# A nanobody against a TY-Chap central domain-containing protein

The target, a TY-Chap central domain-containing protein from Chloroflexota: MVFKRPAKKQNEADLQSYASTVAQILLGIGIDPQQAAMPVQQGYGWNFKRGSALVEIYIAVHEGVGYLQVLSPLIELPQANLLPLYRRLLEINLQITAAALGIHNDVVYVFHERPLEGMDAKEAGDIINMIGGYADDLDDKLVQEFGGRLYGRI

The starting nanobody: QVQLVESGGGLVQAGDSLRLSCAASGRTSEIYAMAWFRQAPGKEREFVAAIILNIDDTYYADSVRGRFTISKDNAKNTVNLRMNSLKSEDTAIYYCAASLGGLGLRPWYRGDYNYWGQGTQVTVSS

The two are predicted to dock like this:
Amino acid sequence: MVFKRPAKKQNEADLQSYASTVAQILLGIGIDPQQAAMPVQQGYGWNFKRGSALVEIYIAVHEGVGYLQVLSPLIELPQANLLPLYRRLLEINLQITAAALGIHNDVVYVFHERPLEGMDAKEAGDIINMIGGYADDLDDKLVQEFGGRLYGRI
Amino acid sequence: QVQLVESGGGLVQAGDSLRLSCAASGRTSEIYAMAWFRQAPGKEREFVAAIILNIDDTYYADSVRGRFTISKDNAKNTVNLRMNSLKSEDTAIYYCAASLGGLGLRPWYRGDYNYWGQGTQVTVSS
Repeated sequence: MVFKRPAKKQNEADLQSYASTVAQILLGIGIDPQQAAMPVQQGYGWNFKRGSALVEIYIAVHEGVGYLQVLSPLIELPQANLLPLYRRLLEINLQITAAALGIHNDVVYVFHERPLEGMDAKEAGDIINMIGGYADDLDDKLVQEFGGRLYGRI
Repeated sequence: QVQLVESGGGLVQAGDSLRLSCAASGRTSEIYAMAWFRQAPGKEREFVAAIILNIDDTYYADSVRGRFTISKDNAKNTVNLRMNSLKSEDTAIYYCAASLGGLGLRPWYRGDYNYWGQGTQVTVSS
């Protein structure tokens, strides 16, 4: 029997309410939520720049359960010597709090994902700030140690 | 579902300027990013410039930074590439591309774009 967290199924009205919460958080940190809104095929999405870091926010549904996802791309993978990099990413995953590193489409991301149920605006704002902070701290370190390129540096 | 049509190519002399336009039609409200790529004979299609439409965030290849400017015209669903100080090495077919976005998009990578125009020839004579 696989462990399964209890989760409330989400409907569209619930998702729209959480999207309004994200919009208010963005407004409170000086980001125009209409400008930050981006097209997504399902759910809701926003992006904005925090310093040099791109921060992406999604409200997504998986198996009827709604999630907040906050991500920031760090680096494009280097062409060689990937095994030491992968080990370092795994080591960092045990060191950072309430966030994880992962790879998608040859880009290393720092991200946080949590269920929408029970989330308030302070929690969501704290997550957004935390991911932005990790992105600022980690991207240059990873390029310095392993090569690759900062996201957007070509 | 998205159609892209480039215009503005032609023959010019080194040092001249040109402006390319890419008109998008179809499901344009779903477009996340648009870009210009170029291909010289015998070479791979290479990145020139890209724009993330909602935040006007732009990316440029080093070879064109400071000379080329990508911009959008929301009223016309058009993205433009203003090319100043043209050089003979800028000679290529210029392609417009569009992406609907998604996790992992790399604005500089041709493989992350789903829709392409037919291309417009730019020839820069010495």

The binder's CDR1 and CDR2 meet a target stretch from Gln35 to Pro39 and the strand carrying Asn47 and Lys49. CDR3 reaches the target's His104 to Tyr109 segment, Glu76 and a C-terminal loop running from Tyr151 to Ile154.

All structures and outcomes here come from computation, not measurement. Residues are numbered sequentially along each chain, with no antibody scheme. Every edit is made in the binder, and the parent is the best design so far.

## 1. Y59K/W108K

The binder's Tyr59 rests against target Gly152, while its Trp108 lies across target Glu76, Tyr151, Gly152 and Ile154. With Y59K/W108K, the binder likely ranks far below the parent. No reliable pose emerges. Flexible, charged lysines are probably poor substitutes for rings against this loop, though the two edits cannot be separated.

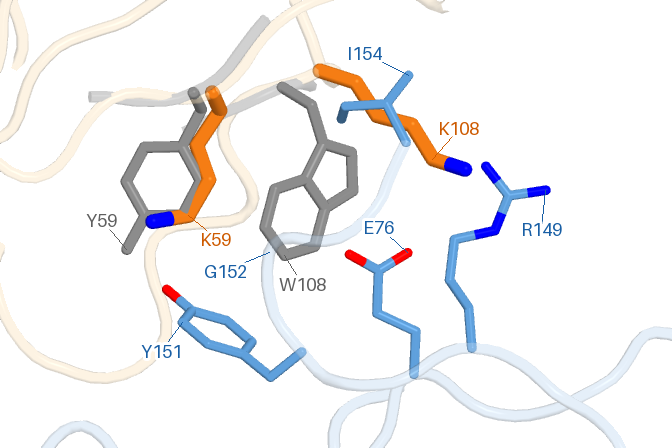
W108K and Y59K near target Glu76, Tyr151, Gly152 and Ile154, with old side chains gray, new ones orange and target residues blue. Each close-up shows one of several predicted models, with close polar atoms joined by dashes; some don't hold up in repeat predictions, and the text doesn't count them.

## 2. D57S

Asp57 in CDR2 lies against target Lys49 and forms a salt bridge with it. In silico, the D57S variant's affinity declines relative to the parent. Serine only grazes the lysine, and losing the charge pair is the simplest explanation. CDR3 also gives up polar contacts with target Asn105 and Asp106, despite a new salt bridge from binder Asp62 to target Arg149.

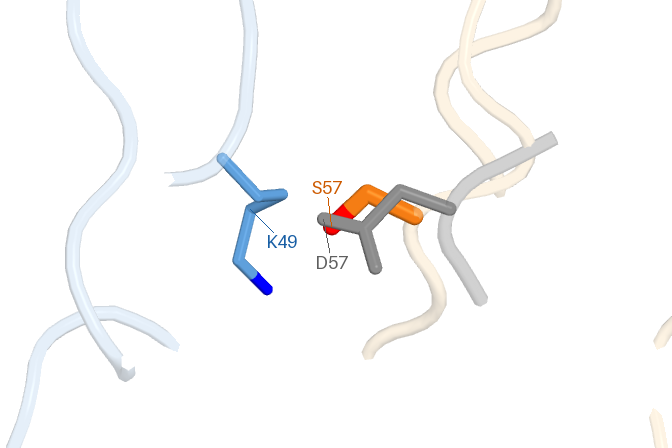
D57S beside target Lys49.

## 3. Y32I/R106I

The binder's Tyr32 contacts target Met38 and Pro39 and hydrogen-bonds to Asn47. Its Arg106 hydrogen-bonds to target Asn105, leans on Val107 and pairs with Asp106. On this prediction, Y32I/R106I would make binding much weaker. The complex cannot be placed with confidence. Isoleucine offers none of those polar side-chain interactions, so either edit could be responsible.

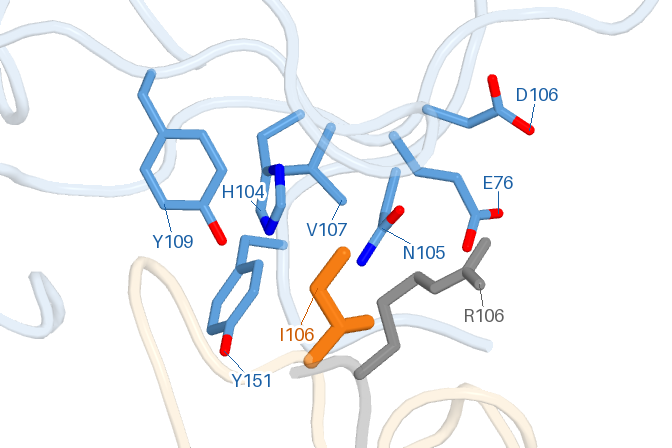
R106I among target Asn105, Asp106, Val107 and Tyr109.

## 4. I55F/P107N

Binder Ile55 sits against target Asn47, and binder Pro107 just brushes target Tyr151. The I55F/P107N variant is predicted to bind far more weakly than the parent. Its pose is uncertain. A phenyl ring may crowd the target strand, or removing proline may loosen CDR3, but neither idea is tested alone.

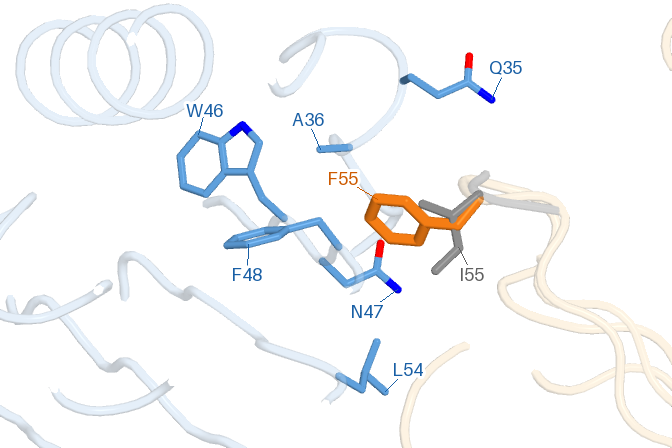
I55F near target Trp46, Asn47 and Phe48, with the variant laid onto the parent's pose.

## 5. I52V/R106I

Binder Ile52 makes only glancing contact with target Asn47, whereas binder Arg106 engages target Asn105, Asp106 and Val107. Our calculations indicate that I52V/R106I strongly disfavors complex formation. Again there is no trustworthy pose. R106I is shared with variant 3 and I52V removes just a methyl group, so suspicion falls on losing the arginine, although that edit is not isolated.

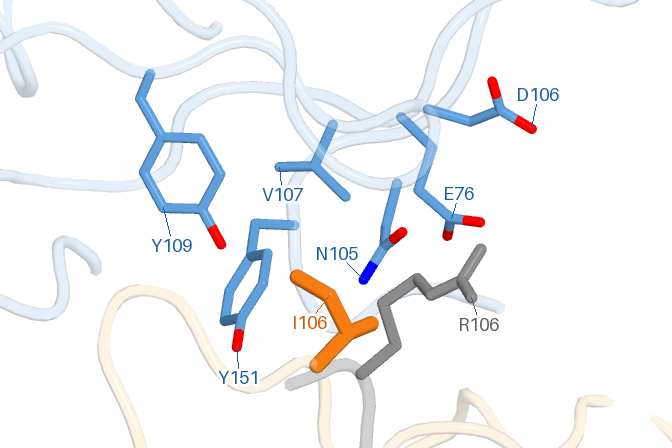
R106I beside target Asn105, Asp106, Val107 and Tyr151.

## 6. Y32F/N54R

Binder Tyr32 touches target Met38, Pro39 and Asn47. Binder Asn54 hydrogen-bonds to the target backbone at Gln35, Ala36 and Ala37, as well as to Asn47, and contacts Met38. Per the model, Y32F/N54R probably lowers affinity sharply. No convincing arrangement is found. A long arginine seems ill suited to a spot where a short amide fits against backbone, but the tyrosine hydroxyl disappears at the same time.

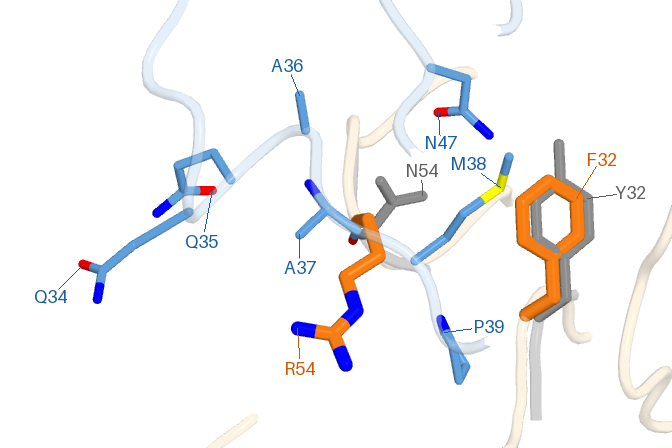
N54R and Y32F by target Gln35 to Pro39 and Asn47.

## 7. I55Y/L105Y

The binder's Ile55 contacts target Asn47, and its Leu105 makes a backbone hydrogen bond to target Tyr151. With I55Y/L105Y, the binder likely ranks far below the parent. The model settles on no dependable pose. As in variant 4, a ring at binder position 55 accompanies a large drop, which suggests limited room, though the tyrosine at 105 could also interfere.

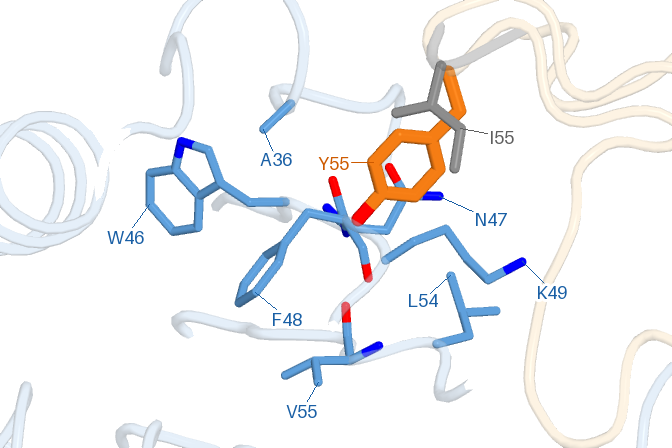
I55Y near target Asn47, Phe48 and Lys49, with the variant superposed on the parent's pose.

## 8. L103G

Leu103 in CDR3 nestles against target Leu71, His104 and Tyr109, with its backbone hydrogen-bonded to that histidine. In silico, the L103G variant's affinity is on par with the parent's, and the parent is kept. The backbone of binder Gly103 now bonds to target Tyr58, and that of binder Gly102 to target Pro39, while some bonds to target Asn105 and Tyr109 vanish. The loop apparently rearranges enough to compensate for the missing leucine.

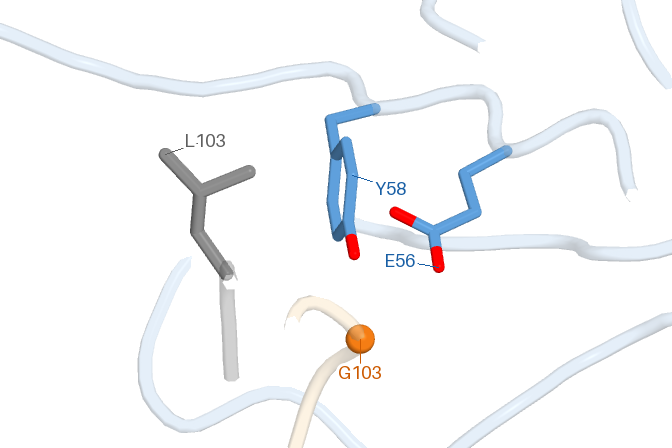
L103G near target Glu56 and Tyr58, with the old binder laid onto the new pose.

## 9. Y32R

Binder Tyr32 lays its ring against target Met38 and Pro39 and hydrogen-bonds to Asn47. On this prediction, Y32R would make binding weaker. Arginine keeps the methionine contact, forms a salt bridge with target Glu56 and hydrogen-bonds to target Tyr58. These gains seem not to repay the lost Pro39 and Asn47 interactions, or the CDR3 contacts that lapse at target Asn105 and Tyr109.

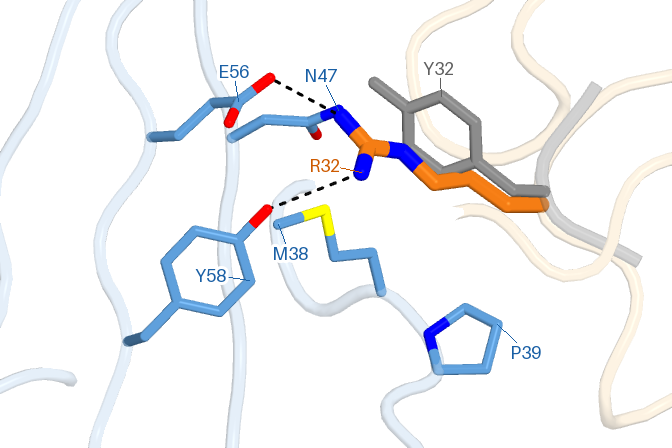
Y32R among target Met38, Pro39, Asn47, Glu56 and Tyr58.

## 10. Y32F

This edit removes only the hydroxyl through which binder Tyr32 bonds to target Asn47. The Y32F variant is expected to bind more weakly than the parent. The ring still meets target Met38 and Pro39, but the hydrogen bond goes, along with some CDR3 contacts. The hydroxyl therefore appears useful in this parent. The drop is smaller than in variant 6, suggesting that N54R adds to the cost there.

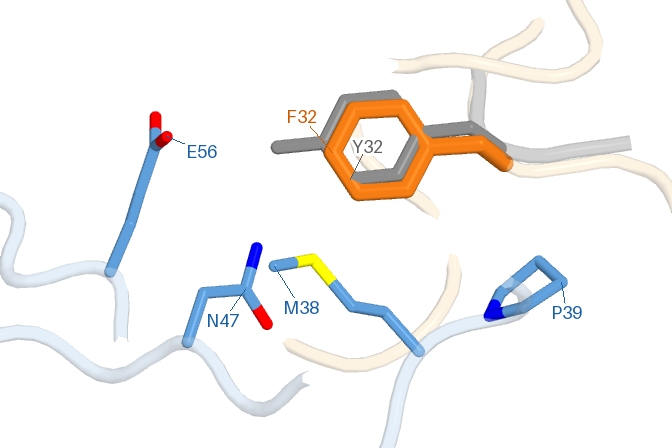
Y32F near target Met38, Pro39, Asn47 and Glu56.

## 11. D56E/G104F

Binder Asp56 has no persistent target contact, and binder Gly104 makes backbone hydrogen bonds to target Asn105 and Tyr109. Our calculations indicate that D56E/G104F favors complex formation, and this variant becomes the parent. The new phenylalanine settles against target Leu71, His104 and Tyr109, the patch previously held by binder Leu103, which shifts toward target Tyr58. Covering that patch with a ring is a plausible source of the gain. The new glutamate makes no lasting contact, but an indirect contribution remains possible.

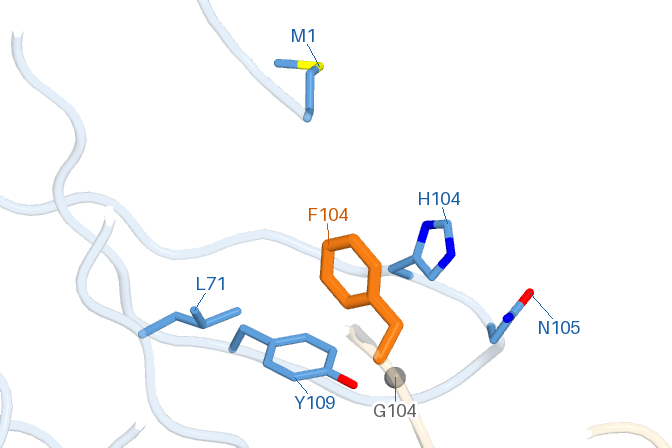
G104F against target Leu71, His104, Asn105 and Tyr109.

## 12. W108Y

In this parent, binder Trp108 hydrogen-bonds to target Glu76 and also contacts Val107, Tyr151, Gly152 and Ile154. Per the model, W108Y probably boosts affinity, so it is carried forward. Tyrosine keeps all of this except the Val107 contact, and framework Arg65 now reaches target Arg153. The contacts do not clearly explain the gain; perhaps the smaller ring fits more easily while its hydroxyl serves the glutamate.

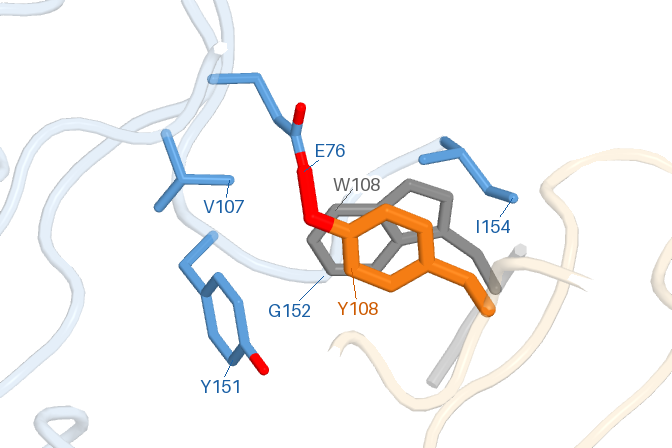
W108Y among target Glu76, Val107, Tyr151, Gly152 and Ile154.

## 13. L100E/N114A

Binder Leu100 skims target Pro39 and Gln41, while binder Asn114 has no regular partner on the target. With L100E/N114A, the binder likely ranks far below the parent. The glutamate still grazes Pro39, the alanine stays out of contact, and binder Asp62 loses its salt bridge to target Arg149. So little changes that the contacts hardly account for the drop. An effect on CDR3's shape is one possibility.

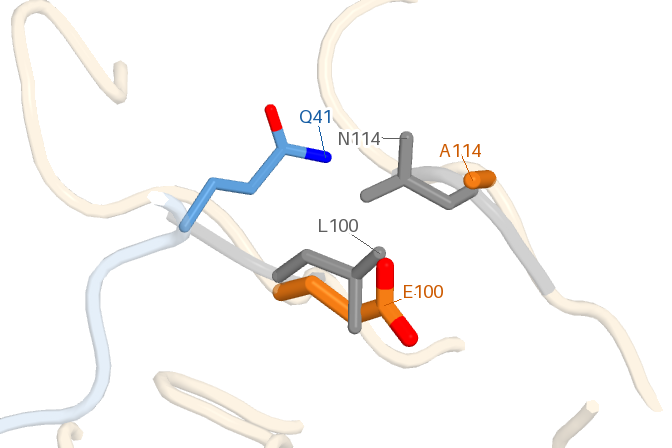
L100E and N114A, shown with target Gln41.

## 14. Y32V/N54Q

Binder Tyr32 now contacts target Met38 and hydrogen-bonds to target Glu56. Binder Asn54 still holds the target's Gln35 to Ala37 backbone and Asn47. In silico, the Y32V/N54Q variant's affinity declines steeply relative to the parent. No credible pose remains. Valine lacks the tyrosine's reach, and glutamine's extra methylene could put the amide out of register, so both edits may contribute.

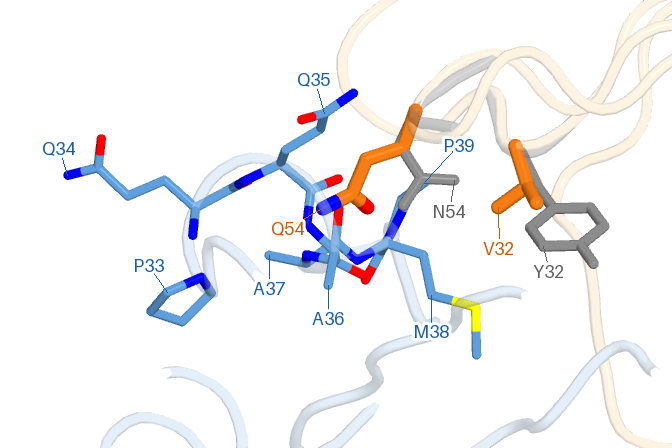
N54Q and Y32V along target Pro33 to Pro39, with the variant overlaid on the parent's pose.

## 15. S99L/L103R

Binder Ser99 makes no sustained target contact, and binder Leu103 lies against target Tyr58 and Leu71. On this prediction, S99L/L103R would make binding stronger, and the variant becomes the parent. The arginine runs along Tyr58 and hydrogen-bonds to target Gln69, while binder Tyr32 loses its bond to target Glu56. Position 103, which tolerated glycine earlier, seems able to use a long side chain with a polar tip. Leu99 stays off the target but might support the loop, so the credit cannot be divided.

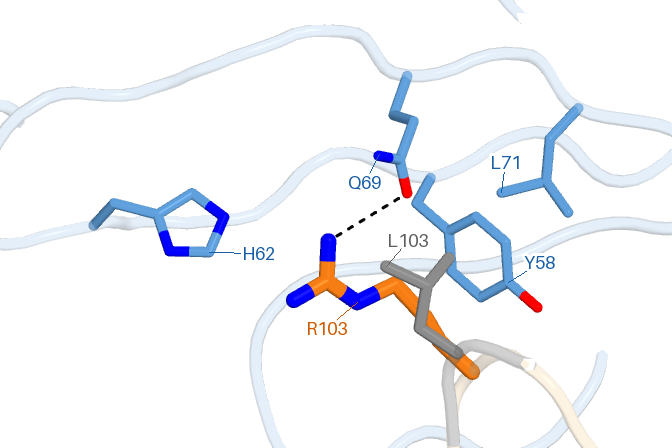
L103R near target Tyr58, His62, Gln69 and Leu71.

## 16. G101L/Y108W

Binder Gly101 passes lightly over target Pro39, Val40 and Gln41. Binder Tyr108 hydrogen-bonds to target Glu76 and lies against the C-terminal loop. The G101L/Y108W variant is predicted to bind far more weakly than the parent. Leucine meets target Met38 and Pro39, and tryptophan keeps the packing but not the Glu76 hydrogen bond. Binder Asn54 loses touch with target Met38, and binder Pro107 with target Tyr151. Either edit could be costly, particularly as one reverses an earlier gain.

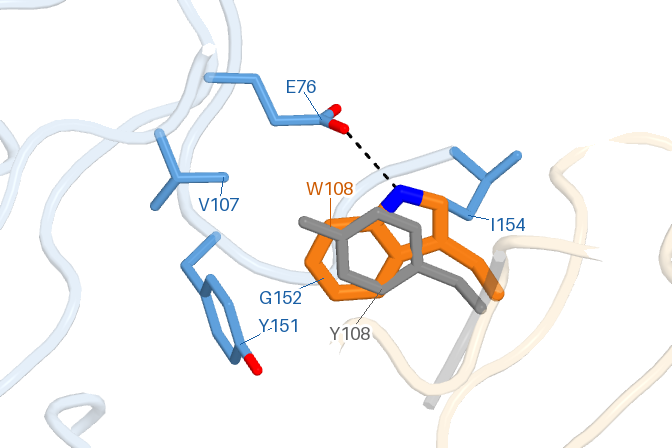
Y108W beside target Glu76, Val107, Tyr151, Gly152 and Ile154.

## 17. G101L

Here the only change is at binder Gly101, which skirts target Pro39 to Gln41. Our calculations indicate that G101L strongly disfavors complex formation. Leucine adds contacts with target Met38, Pro39 and Val40, yet binder Asn54 again parts from Met38. The side chain may wedge the surfaces apart, or the loop may need glycine's backbone freedom. This edit alone is enough to produce a large drop like that of variant 16.

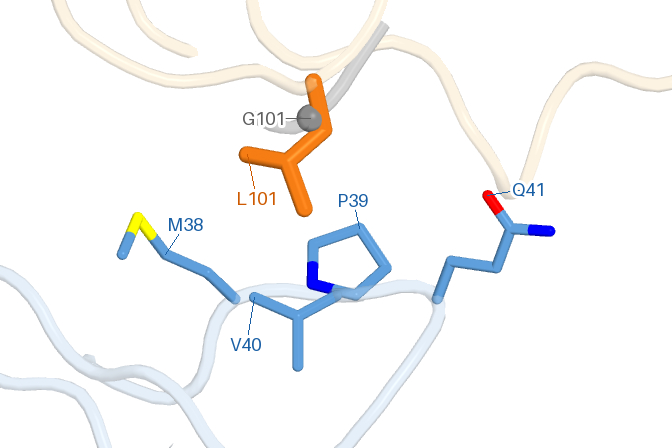
G101L against target Met38, Pro39, Val40 and Gln41.

## The final design

The best design is variant 15: QVQLVESGGGLVQAGDSLRLSCAASGRTSEIYAMAWFRQAPGKEREFVAAIILNIEDTYYADSVRGRFTISKDNAKNTVNLRMNSLKSEDTAIYYCAALLGGRFLRPYYRGDYNYWGQGTQVTVSS

It carries D56E/S99L/L103R/G104F/W108Y, has a confidently modelled interface and is predicted to bind far better than the starting nanobody.

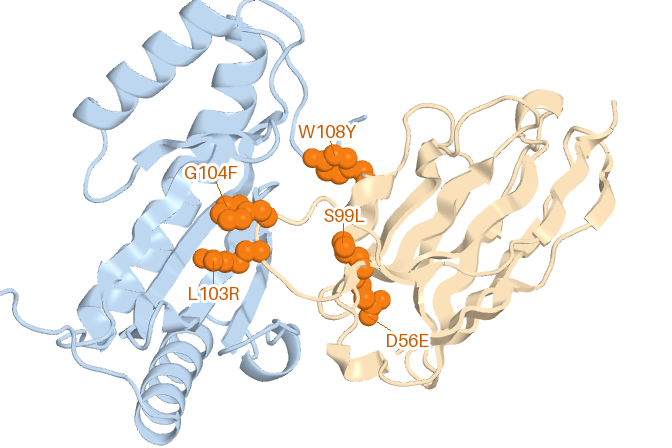
The final complex, with the target pale blue, the binder pale orange and side chains that differ from the start as orange spheres.

## What this target wants

The predictions favor aromatic side chains at two CDR3 positions: phenylalanine at 104 against target His104 and Tyr109, and tyrosine at 108 between target Glu76 and the C-terminal loop. Binder Tyr59, Phe47 and Asp62 also engage that loop. Arginine suits binder position 103, reaching target Tyr58 and Gln69. Of the retained edits, only W108Y is tested alone.

They also favor keeping the binder's Asp57 opposite target Lys49 and its Tyr32 against target Met38, although the tyrosine's hydrogen bond does not persist in the final design. On evidence from paired edits, the binder should keep the short amide of Asn54 at the target backbone and Arg106 beside target Asn105.

The clearest thing to avoid is bulk in place of binder Gly101. Rings at 55, lysines at 59 and 108, and L100E/N114A also accompany large predicted losses, though individual blame is uncertain. Extra contacts, even a new salt bridge, appear to be a poor trade here when they disturb the neighboring ones.